Q: The starting design is an antibody Fv against the Clostridia UPF0251 protein GX581_04255, with each chain numbered sequentially.

Target: MSRPRKFRKVCQMPDNSRFGPLDAPEGINDYVNMTVDEYETIRLIDLEGFNQEECAQQMNVARTTVQGIYVNARRKLAESLVEGKGLLIDGGEYTLCEEADDVCGPGCRRRRRGQGGNHRRGR

Starting design: VH: EVQLVESGGGLVQPGGSLRLSCAASGFTFSDYSMNWVRQAPGKGLEWVSWIHSDGSLTVYADSVKGRFTISRDNAKNSLSLQMNSLRDEDTAVYYCARLGRQDAGWGMDVWGQGTTVTVSS VL: DIQMTQSPSSVSASVGDRVTITCRASQGVTDALAWYQQKPGKAPKFLIYAASNLYSGVPSRFSGSGSGTDFTLTISSLQPEDFATYYCLQRYLYPFTFGGGTKVEIK

How does it sit?

A: All structures and binding outcomes here are computed, not measured. Light-chain Y92 and Y94 pair backbone to backbone with target strand residues N33 and Y31. Heavy-chain W50 rests on target L88, and heavy-chain W106 covers target D90, G91 and G92.

Q: What does heavy-chain V59A + light-chain A50L do?

A: It ranks far worse than the start, with no reliable pose. Alanine may lose valine's packing against target N29 and Y31, while leucine adds bulk where there was no steady contact. Either swap could be responsible.

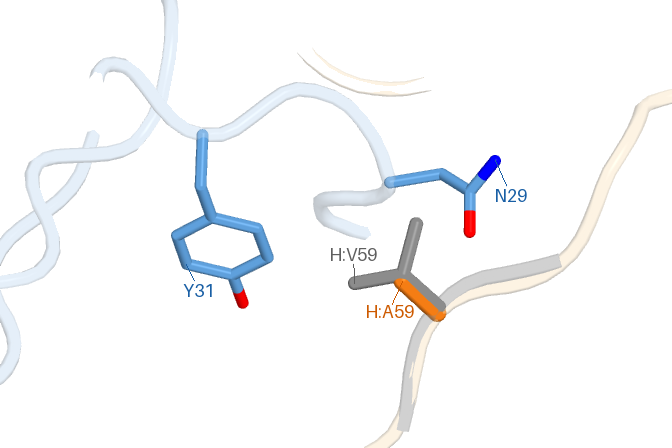
Heavy-chain V59A is overlaid on the earlier pose, with the old side chain gray, the new orange, and target N29 and Y31 blue. Throughout, dashed lines are the polar contacts of just the one model drawn; the text goes by what most predictions agree on, which may be fewer bonds.

Q: And heavy-chain L57F?

A: This variant is expected to be a stronger binder and becomes the working design. Leucine touches target Y31; phenylalanine also reaches R18 and L88. The broader ring apparently outweighs the loss of nearby hydrogen bonds to target R18 and N29.

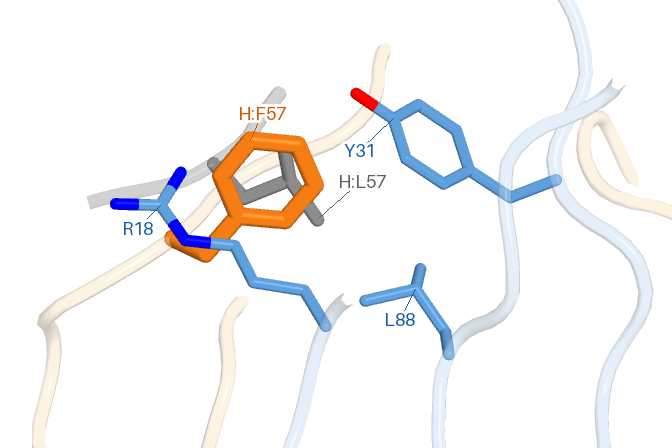
Heavy-chain L57F is shown with target R18, Y31 and L88.

Q: How about heavy-chain W50I + light-chain L93M?

A: It is far inferior by the score and cannot be placed confidently. Tryptophan lies against target L88 and D90, and leucine against target D30, Y31 and V32. The replacements may fit these surfaces poorly.

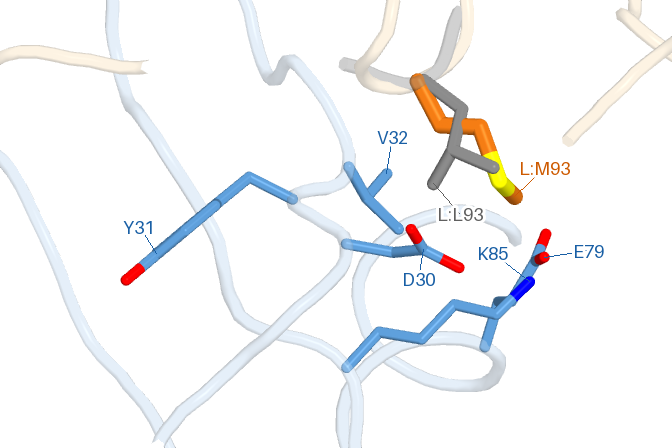
Light-chain L93M is overlaid on the earlier pose near target D30, Y31 and V32.

Q: What about heavy-chain L99F + light-chain A32D?

A: The pair ranks better, and both swaps carry forward. Alanine has no steady contact, whereas aspartate forms a salt bridge with target helix residue K76, despite nearby E38. Phenylalanine, like leucine, only grazes target D90. Light-chain R91 also gains a salt bridge to target D90, so charge pairing may help, though neither swap is isolated.

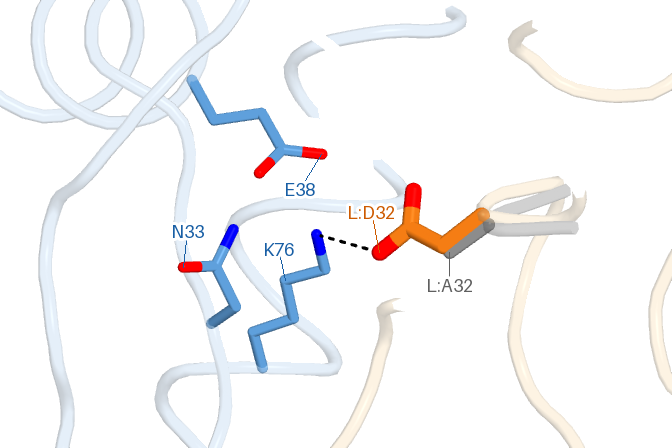
Light-chain A32D is shown with target N33, E38 and K76.

Q: Heavy-chain D103E + light-chain Y92N?

A: A much weaker binder is expected, with no dependable pose. Tyrosine packs against target V32, K76 and E79 and hydrogen-bonds to R75 and E79, a span asparagine probably cannot cover. Lengthening the aspartate beside target F7 may also cost something.

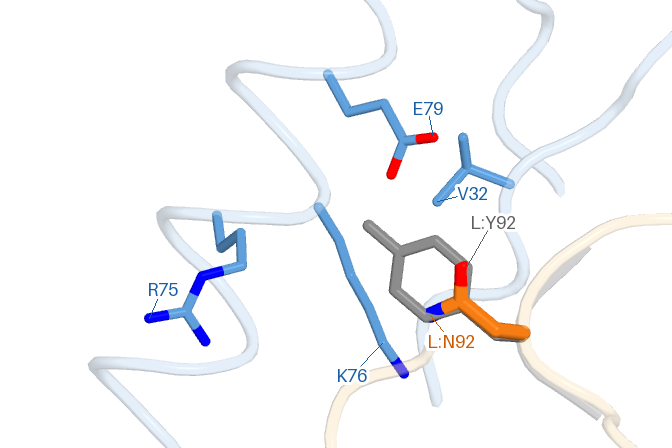
Light-chain Y92N appears with target V32, R75, K76 and E79.

Q: How does light-chain T30R + L93V fare?

A: It ranks far worse. Threonine rests on target N72; arginine hydrogen-bonds there but presses its positive charge near target R75. Valine keeps leucine's contact with target V32 but loses K85. Repulsion and reduced packing are both plausible causes.

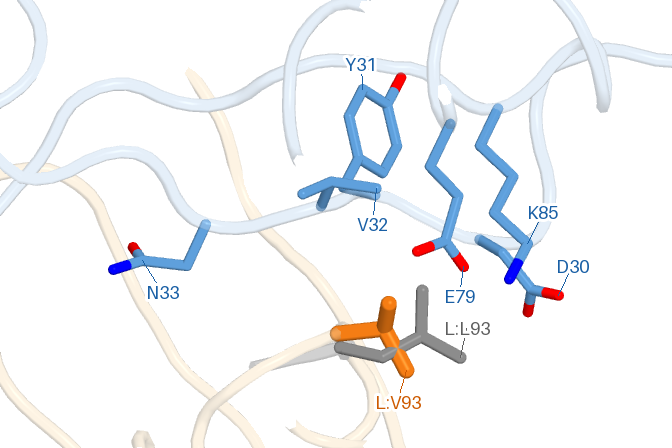
Light-chain L93V appears with target residues including V32 and K85.

Q: And light-chain D32Y + Y94K?

A: By the score it is far inferior, and its placement is uncertain. The swaps remove the charge that pairs with target K76 and the ring that lies across target Y31, N33 and L88. Flexible, charged lysine is probably a poor substitute for that ring.

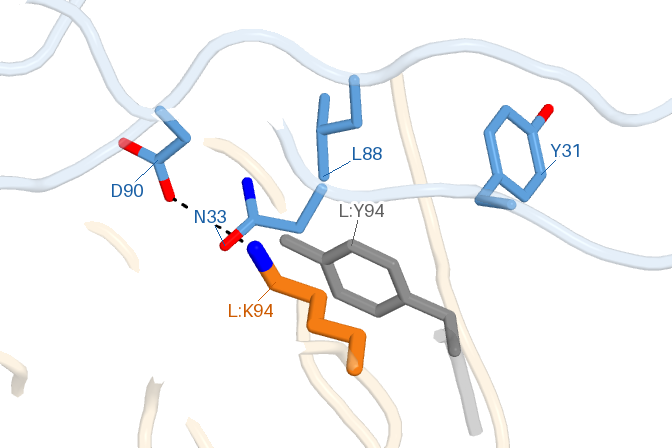
Light-chain Y94K is drawn with target Y31, N33, L88 and D90.

Q: What does light-chain D31H change?

A: The ranking is about the same, so aspartate stays. Its hydrogen bond to target N72 gives way to a glancing histidine contact, suggesting that this bond matters little.

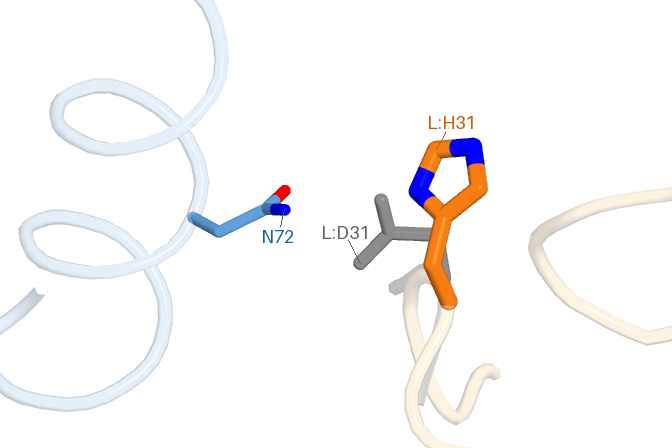
Light-chain D31H is drawn beside target N72.

Q: Heavy-chain W50H + light-chain D32K?

A: This variant ranks far worse and yields no trustworthy pose. Histidine offers target L88 and D90 less surface than tryptophan, and lysine could turn attraction to target K76 into repulsion.

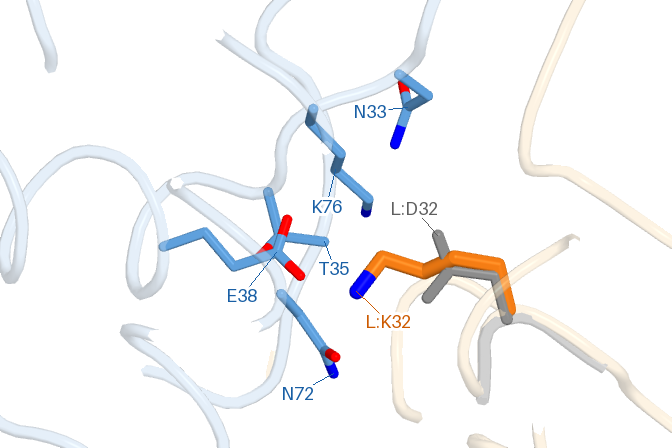
Light-chain D32K is overlaid on the earlier pose near target E38, N72 and K76.

Q: What happens with heavy-chain G105Y + light-chain D32S?

A: It is superior by the score, and both swaps join the working design. Glycine's backbone bond to target G92 is exchanged for tyrosine packing against target P4, F7 and E93, while heavy-chain D103 gains a backbone bond to target Y94. Serine gives up the salt bridge to target K76 but also removes a like charge near E38. Either the added surface or the eased repulsion could contribute.

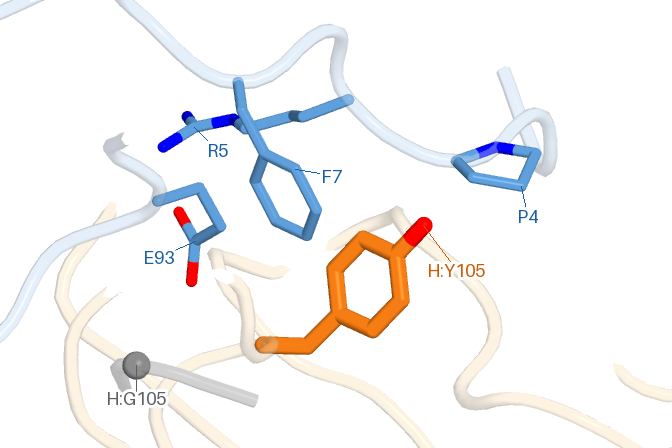
Heavy-chain G105Y is shown with target P4, R5, F7 and E93, the old binder overlaid on the new pose.

Q: And light-chain S32W + Y94N?

A: It is expected to be a much weaker binder, without a reliable pose. Tryptophan may crowd the spot where serine just brushes target K76, and asparagine lacks the ring that covers target Y31, N33 and L88.

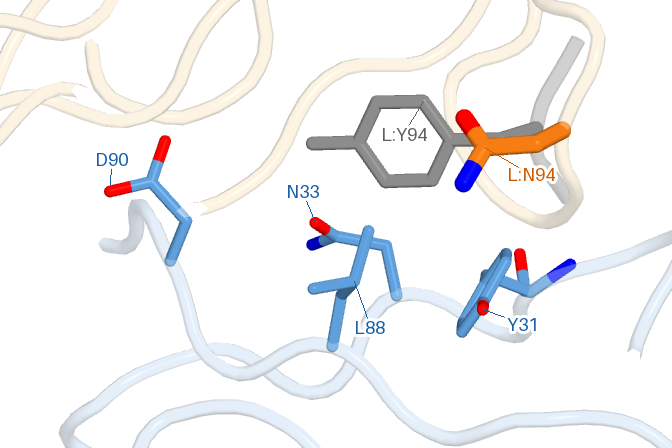
Light-chain Y94N is overlaid on the earlier pose near target Y31, N33 and L88.

Q: How about heavy-chain F99S + D103Y?

A: That ranks worse. Tyrosine keeps the backbone bond to target Y94 and the packing against T95, but loses aspartate's hydrogen bond to target T95. Serine drops phenylalanine's faint contact with target D90. The effects cannot be separated.

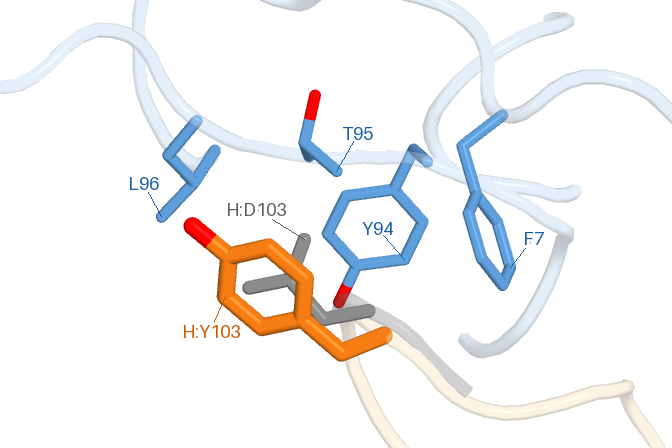
Heavy-chain D103Y appears with target F7, Y94, T95 and L96.

Q: Heavy-chain S56L?

A: Predicted binding is essentially unchanged, and serine stays. It only skims target R18, and leucine finds no steady partner, so little seems at stake.

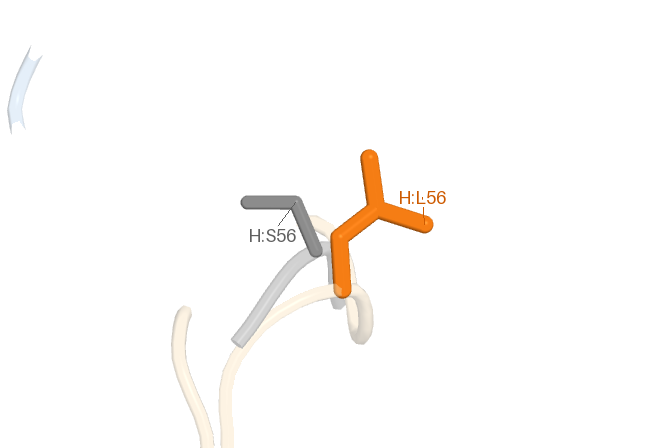
Heavy-chain S56L is shown with no target residue close enough to draw.

Q: What about heavy-chain Y105G + light-chain T30E?

A: The variant is far inferior by the score. Glycine loses the packing against target P4 and F7 and scarcely reaches E93, while heavy-chain D103 loses its backbone bond to target Y94. Glutamate keeps threonine's contact with target N72 and adds K76, but approaches negatively charged E38. Both swaps may hurt.

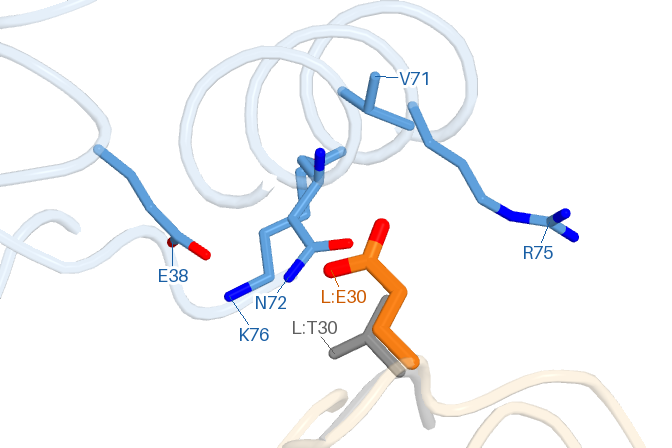
Light-chain T30E is drawn with target residues including E38, N72 and K76.

Q: Which design ranks best overall?

A: The one carrying heavy-chain L57F + L99F + G105Y and light-chain A32S. It ranks far better than the start, with a confidently predicted interface.

Its sequence: VH: EVQLVESGGGLVQPGGSLRLSCAASGFTFSDYSMNWVRQAPGKGLEWVSWIHSDGSFTVYADSVKGRFTISRDNAKNSLSLQMNSLRDEDTAVYYCARFGRQDAYWGMDVWGQGTTVTVSS VL: DIQMTQSPSSVSASVGDRVTITCRASQGVTDSLAWYQQKPGKAPKFLIYAASNLYSGVPSRFSGSGSGTDFTLTISSLQPEDFATYYCLQRYLYPFTFGGGTKVEIK

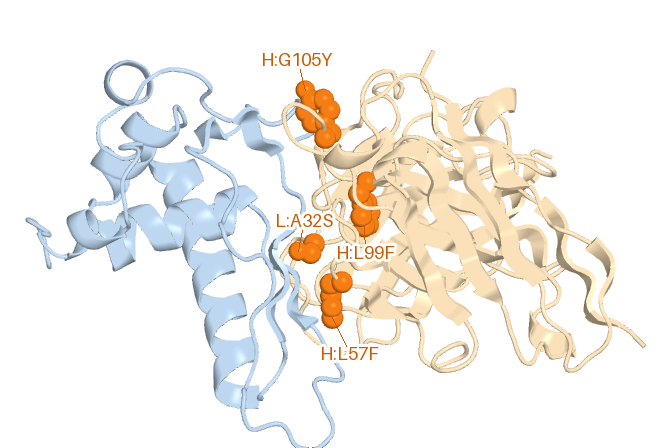
The whole complex shows the target pale blue, the binder pale orange, and side chains differing from the start as orange spheres.

Q: What does this target want from a binder?

A: The predictions favor broad aromatic packing alongside backbone pairing with the target's strands. Heavy-chain W50 and F57 and light-chain Y94 cover the patch around target Y31 and L88, light-chain Y92 reaches the target helix, and heavy-chain Y105 covers target P4 and F7. Of these, only heavy-chain F57 is supported by a lone swap.

More tentatively, they favor leucine at light-chain 93 against target V32, aspartate at heavy-chain 103 to bond with target T95, and a small polar residue, serine or aspartate, at light-chain 32. They argue against shrinking the aromatic residues, putting large side chains at light-chain 32, or placing either charge at light-chain 30, within reach of target E38 and R75.